The target is the nitrilase/cyanide hydratase and apolipoprotein N-acyltransferase from Desulfurobacteriaceae.

Target sequence: MEGNSLKKSFKAYAVQFETVTGKFERNYSRFLTFLNLCEKGSLVVIPEVFLTGFYYEDIESAARFSERIVSELLEFSKGLELTLVYTVIEKINNKFFNSVQVIDKGRLLLSRPKIKLFAPMDEDKYFVAGSEKDLKLVETSIGVIAPVICFELRFSEIFLELLKNGAEIFTVSAQWGKARKEHWKVLTSARAIETQRFLVASNGIGEMAGNSIIVDPWGRILSSAGESEGIISGRIDLSVIKQVERKLPMGR

Starting binder: MSEELIKLFDEEAKKAKDAKELIRLYIKFRNKISSSSPDGREALRELGKVLQKHMEKFLEEMEKQKR

The predicted pose of the binder on its target:
Amino acid sequence: MEGNSLKKSFKAYAVQFETVTGKFERNYSRFLTFLNLCEKGSLVVIPEVFLTGFYYEDIESAARFSERIVSELLEFSKGLELTLVYTVIEKINNKFFNSVQVIDKGRLLLSRPKIKLFAPMDEDKYFVAGSEKDLKLVETSIGVIAPVICFELRFSEIFLELLKNGAEIFTVSAQWGKARKEHWKVLTSARAIETQRFLVASNGIGEMAGNSIIVDPWGRILSSAGESEGIISGRIDLSVIKQVERKLPMGR
Amino acid sequence: MSEELIKLFDEEAKKAKDAKELIRLYIKFRNKISSSSPDGREALRELGKVLQKHMEKFLEEMEKQKR
């Protein structure tokens, strides 16, 4: 905790836009207009499968496009000095995964598959689920980031395991549907409160609920979106974690 | 100096064809400005304002295509 949790203060952003399934270049071009708004040294959390959507018609083309764009994101993360968190469709050994990735200033530090697949969107038919051993967090230039993918938000045991392993900042990259909007609102805040950690959640819009949010360890909403396209930001000061733990010790 | 770099960036940014080109150009110019001094940090802020101006053009174009 003490080694890399020092006194860091930086902006966190959550990008909220509509990913149009199958419109790869349009989605990427739209994303790039938001990336440019982010300050040097910031965390940028991006919606689940933001480049392709859940494009099953030609999933191999989605994976190929995603792989090419990740190379460009490495370049931009280095040049803009950003930490990026997103998911992409990834092909490994002729199998397909919905993988969350963390790029930190030009270095790909983590790539792990979604562990809890969301059957109503046919993920279990097209992706291979990760296992509990794939659950990972990573130390970055801005703190210990614990990425979480959409449906995984419902599983408090995932958050508690990541917390046990040293999470400072949870990120949630999602395509969370309108029908369950109220669950999204409650769960994102609840996970920050229960863990006494920061949470930065980025959701899509259109068929998705929007309501991207940045929450501090006390449950204060630092910033929140409505259902419109945009980018929200809030300042993360990691020293707040210790302040909250002293204010309400949970004995962990 | 820094003011000349910002003016040159503004001129070159007018030629960028898309957001990707604009970002690459911005990185190139940003790398010429040190963030270790107050003058450098102010120049970086001004460069970012010019970048935002040009990026707003592409946002407007994306909104037109969405129609």

All structures and effects on binding here are computed, and none has been tested experimentally.

What would you expect the binder mutation Gln52→His to do to the strength of binding, if anything?

Prediction: Probably nothing. Histidine rests against target Leu37 from the binder's third helix, just as glutamine did. The starting design remains the incumbent, the best so far and the basis for the next mutant.

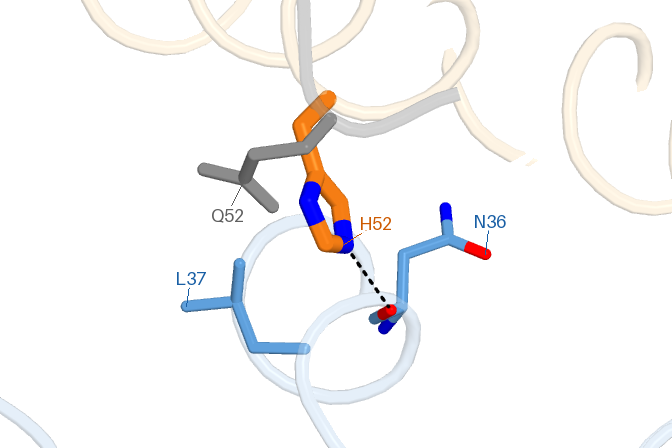
Gln52→His beside target Asn36 and Leu37, with the old side chain gray, the new one orange and target residues blue. The close-ups each come from a single predicted structure, whose polar contacts are dashed; the text goes by what most predictions agree on, which may be fewer bonds.

What consequence does Ile27→Thr have for binding?

Prediction: Binding becomes weaker, and the incumbent stays. Isoleucine, in the binder's second helix, covers target Gly79 and Leu80. Smaller, polar threonine plausibly suits that nonpolar patch less well, but the mutant yields no reliable pose to show it.

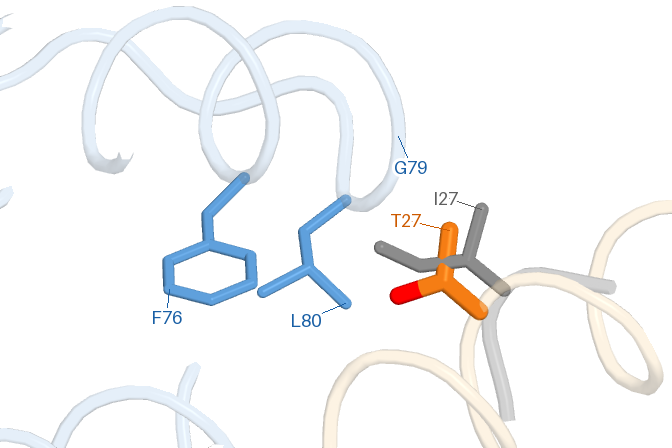
Ile27→Thr with target Phe76, Gly79 and Leu80.

True or false: Arg30→Leu + Glu63→Gln strengthens binding.

Prediction: False; binding is essentially unchanged, and neither mutation is kept. Leucine gives up arginine's hydrogen bonds to the backbone of target Gly79 and Leu80, only grazing those residues. Glutamine loses a salt bridge to target Arg30 but also ends a like-charge approach to target Glu229, so loss and relief may cancel.

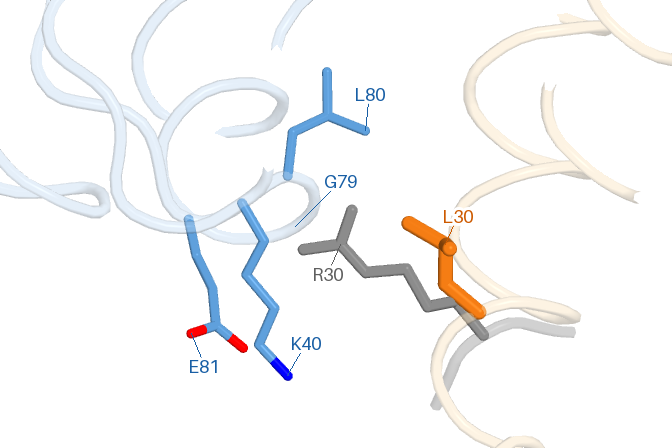
Arg30→Leu with target Lys40, Gly79, Leu80 and Glu81.

What, if anything, would you expect from Lys66→Met?

Prediction: Probably no change, so the incumbent stands. Lysine, near the end of the third helix, puts a positive charge beside target Arg26. Methionine lies against that arginine instead, but removing the repulsion is apparently not enough.

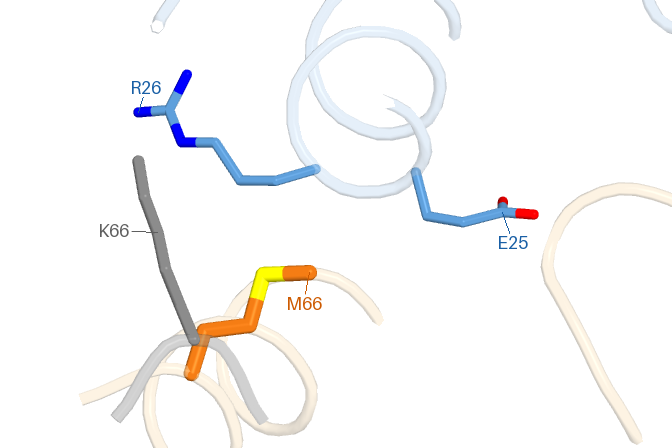
Lys66→Met with target Glu25 and Arg26, the old binder laid onto the new pose.

How does Lys20→His + Arg24→Ile affect binding?

Prediction: Binding becomes weaker, and the pair is dropped. In the incumbent, these second-helix residues form salt bridges to target Glu72 and Glu75, respectively, and both touch target Phe76. Losing their positive charges is a likely cause, though the mutant's placement is too uncertain to interpret.

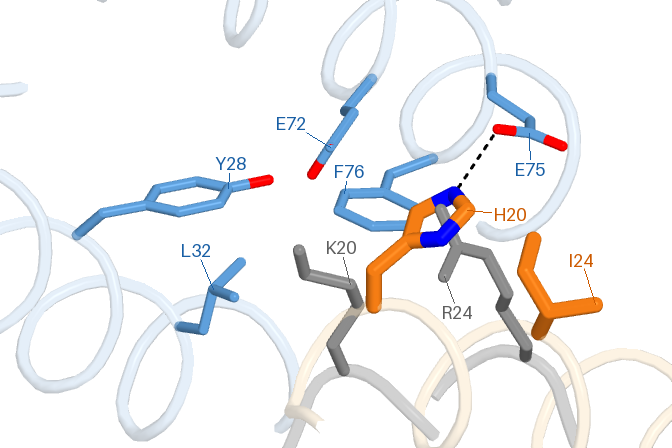
Lys20→His + Arg24→Ile with target Tyr28, Leu32, Glu72, Glu75 and Phe76.

True or false: Lys66→Glu strengthens binding.

Prediction: True, binding improves, and this mutant becomes the incumbent. Reversing the charge turns repulsion from target Arg26 into a salt bridge. Since methionine also packed there without benefit, the negative charge seems to be what matters.

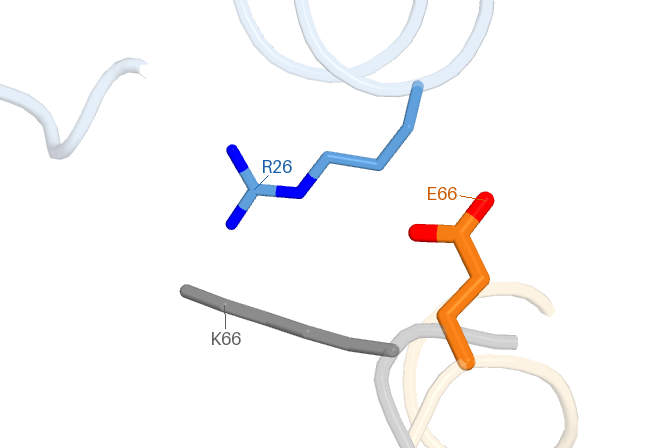
Lys66→Glu with target Arg26, the old binder laid onto the new pose.

What would you expect Lys20→Phe to do to binding?

Prediction: Probably weaken it, so lysine stays. The ring lies against target Glu72, Glu75 and Phe76 but cannot replace lysine's salt bridge to Glu72. That pairing appears to outweigh both the added packing and relief from the like charge of target Arg68.

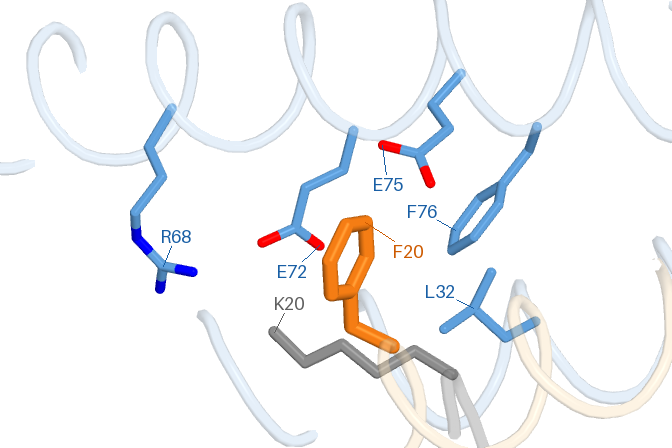
Lys20→Phe with target Leu32, Arg68, Glu72, Glu75 and Phe76.

What consequence does Ala19→Pro have?

Prediction: Binding becomes stronger, and proline joins the incumbent. Both residues touch target Leu32, so the local contact does not explain the gain. Proline may stiffen the start of the second helix. Farther away, binder Glu66 gains a salt bridge to target Arg30.

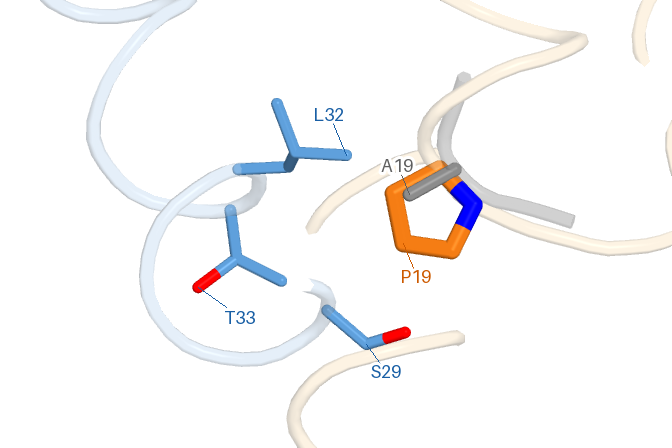
Ala19→Pro with target Ser29, Leu32 and Thr33.

True or false: Ile23→Ala + Glu63→Ala strengthens binding.

Prediction: False; binding gets much weaker, and the incumbent holds. Isoleucine spans target Leu32, Phe76 and Leu80, whereas alanine reaches only Phe76. Position 63 also loses its salt bridge to target Arg30. An earlier mutant tolerated losing that bridge, which casts suspicion on the emptied hydrophobic patch, but neither mutation is tried alone.

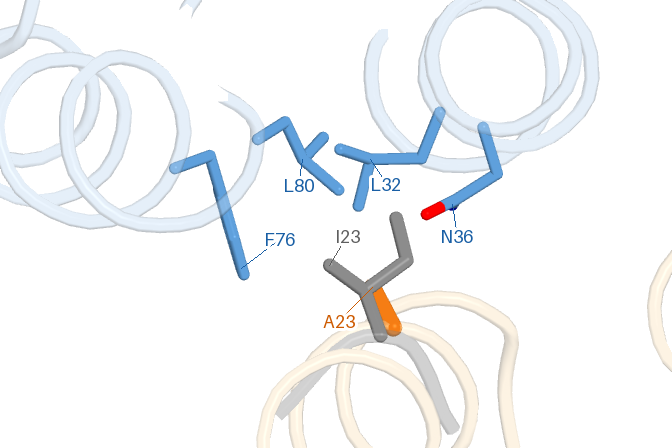
Ile23→Ala with target Leu32, Asn36, Phe76 and Leu80.

What effect, if any, would you expect of Arg24→Leu?

Prediction: Probably weaker binding, so arginine is retained. Leucine sits against target Glu75 and Phe76 but forfeits the salt bridge to Glu75. As at position 20, nonpolar contact seems a poor exchange for a charge pair.

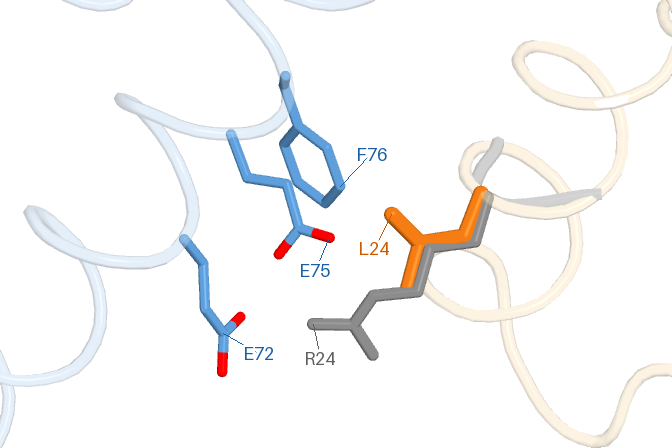
Arg24→Leu with target Glu72, Glu75 and Phe76.

What does Arg30→Met + Leu59→His do to binding?

Prediction: Binding is about the same, and the incumbent is unchanged. Methionine leans on target Lys40, abandoning arginine's hydrogen bond to the target Gly79 backbone. In the third helix, histidine packs against target Arg30 and Thr33 and hydrogen-bonds to Glu229, all of which leucine only brushed. The two effects may offset each other.

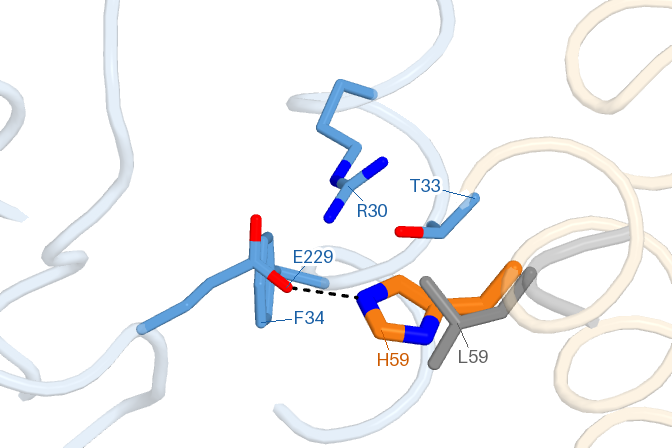
Leu59→His with target Arg30, Thr33, Phe34 and Glu229.

True or false: Leu51→Tyr + Glu63→Asp strengthens binding.

Prediction: True, binding improves, and both mutations enter the incumbent. Tyrosine keeps leucine's contact with target Asn36 and adds a hydrogen bond to the backbone of target Leu32. The shorter aspartate pairs with target Arg26 instead of Arg30 and no longer crowds Glu229. Either could contribute, as could accompanying shifts in the second helix's contacts.

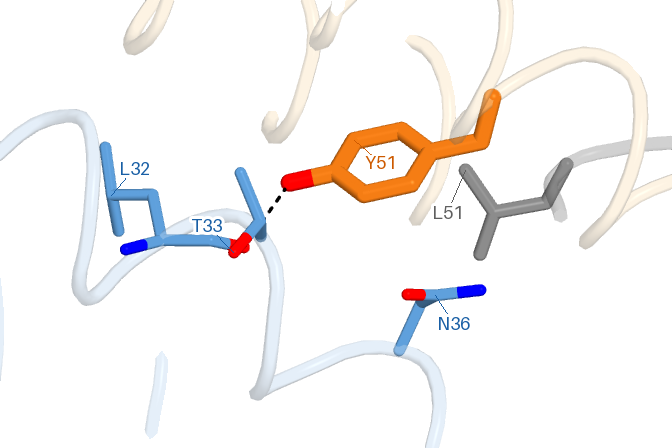
Leu51→Tyr with target Leu32, Thr33 and Asn36.

What would you expect Ile23→Phe to do, if anything?

Prediction: Probably nothing, so the incumbent carries on. Isoleucine now touches target Leu35 and Phe76, and the larger ring extends to Leu32, Asn36 and Leu80 as well. Binder Tyr26 and Arg30 also gain hydrogen bonds to the target Asn36 backbone. The contacts do not explain why this brings no benefit.

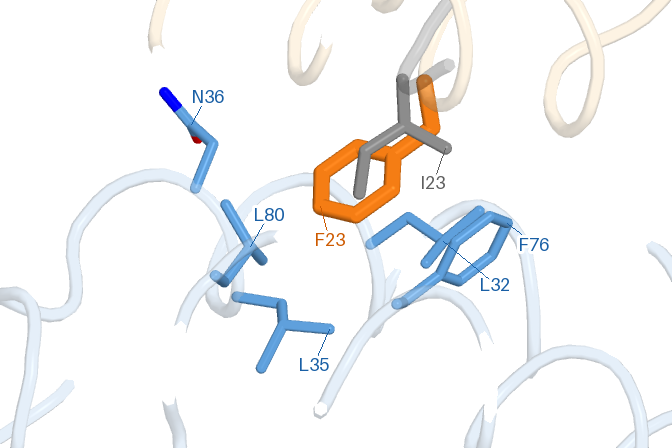
Ile23→Phe with target Leu32, Leu35, Asn36, Phe76 and Leu80.

What consequence does Ile23→Phe + Met55→Ala have?

Prediction: Binding becomes stronger, making this mutant the incumbent. Phenylalanine makes the same contacts as it did alone. In the third helix, methionine lay against target Leu32 and Thr33, while alanine scarcely reaches Thr33, and binder Tyr51 loses its hydrogen bond. Because Phe23 alone was neutral, Ala55 makes the difference in this setting, perhaps by easing crowding around target Leu32. Whether it would help without Phe23 is unknown.

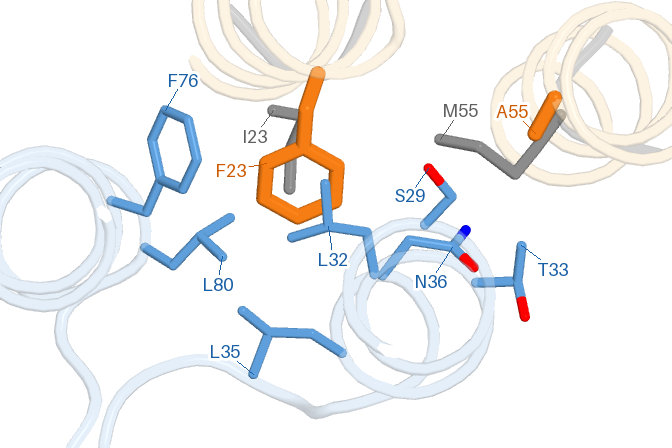
Ile23→Phe + Met55→Ala with target Ser29, Leu32, Thr33, Leu35, Asn36, Phe76 and Leu80.

True or false: Met62→Val strengthens binding.

Prediction: False; binding gets weaker, and methionine stays. Its long side chain runs from the third helix across target Glu25, Arg26 and Ser29. Valine misses Ser29, and neighboring binder Asp63 loses its salt bridge to target Arg26. A short, branched residue, also less comfortable in helices, probably fits this surface less well.

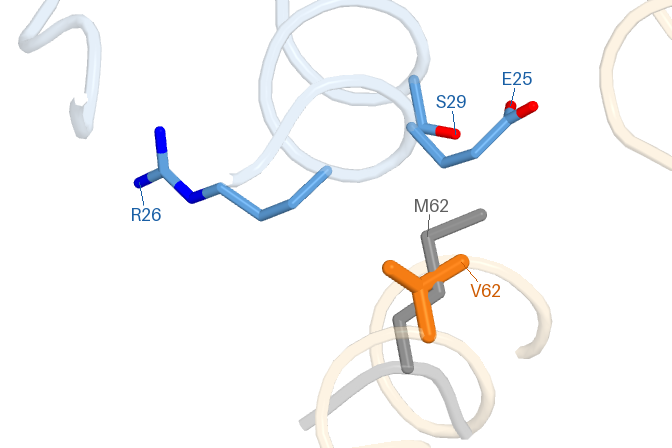
Met62→Val with target Glu25, Arg26 and Ser29.

What would you expect Lys20→Phe + Leu59→Gln to do to binding?

Prediction: Probably weaken it greatly, so the incumbent remains. Phenylalanine leaves lysine's partner, target Glu72, for target Glu25, Tyr28, Ser29 and Leu32. Glutamine keeps leucine's contact with target Arg30 but not with Arg26 or Ser29, and binder Glu56 loses its salt bridge to target Arg30. Phe20 was already unfavorable in an earlier incumbent, but Gln59's share cannot be separated.

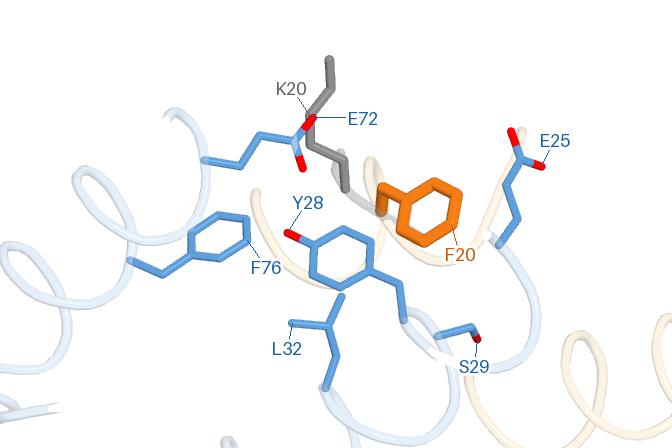
Lys20→Phe with target Glu25, Tyr28, Ser29, Leu32, Glu72 and Phe76.

The best design overall carries Ala19→Pro + Ile23→Phe + Leu51→Tyr + Met55→Ala + Glu63→Asp + Lys66→Glu. It has a confidently modeled interface and is predicted to bind far better than the starting binder.

Final binder: MSEELIKLFDEEAKKAKDPKELFRLYIKFRNKISSSSPDGREALRELGKVYQKHAEKFLEEMDKQER

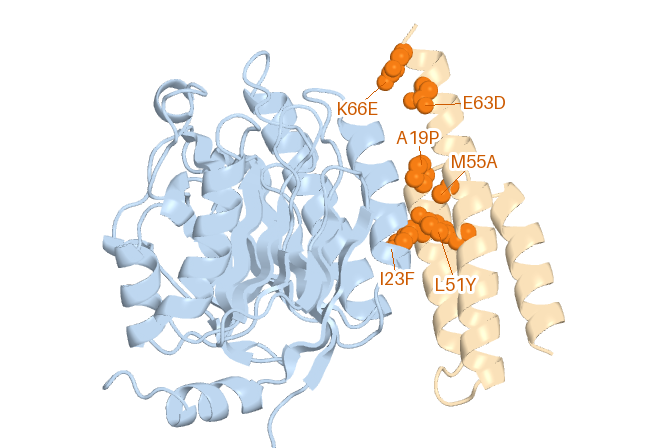
The whole final complex, with the target pale blue, the binder pale orange and side chains that differ from the start as orange spheres.

Against this target, the predictions favor a hydrophobic center with matched charges on either side. On the binder's second helix, Phe23 and Ile27 cover the patch around target Leu32, Phe76 and Leu80, with the phenylalanine favored alongside a small Ala55. Binder Lys20 and Arg24 supply positive partners for target Glu72 and Glu75, and proline is preferred to alanine at position 19. Binder Arg30 bonds to the target backbone but appears replaceable.

On the third helix, the predictions favor acidic residues toward the target's basic end of the site: Glu56 pairs with target Arg30, Asp63 pairs with target Arg26, and Glu66 finally rests against target Lys23. Binder Leu59 and Met62 provide nonpolar reach around target Ser29, while Tyr51 lies against target Asn36. The predictions argue against shrinking positions 23, 27 or 62, trading the charges at 20 and 24 for hydrophobic bulk, and leaving a positive charge facing target Arg26.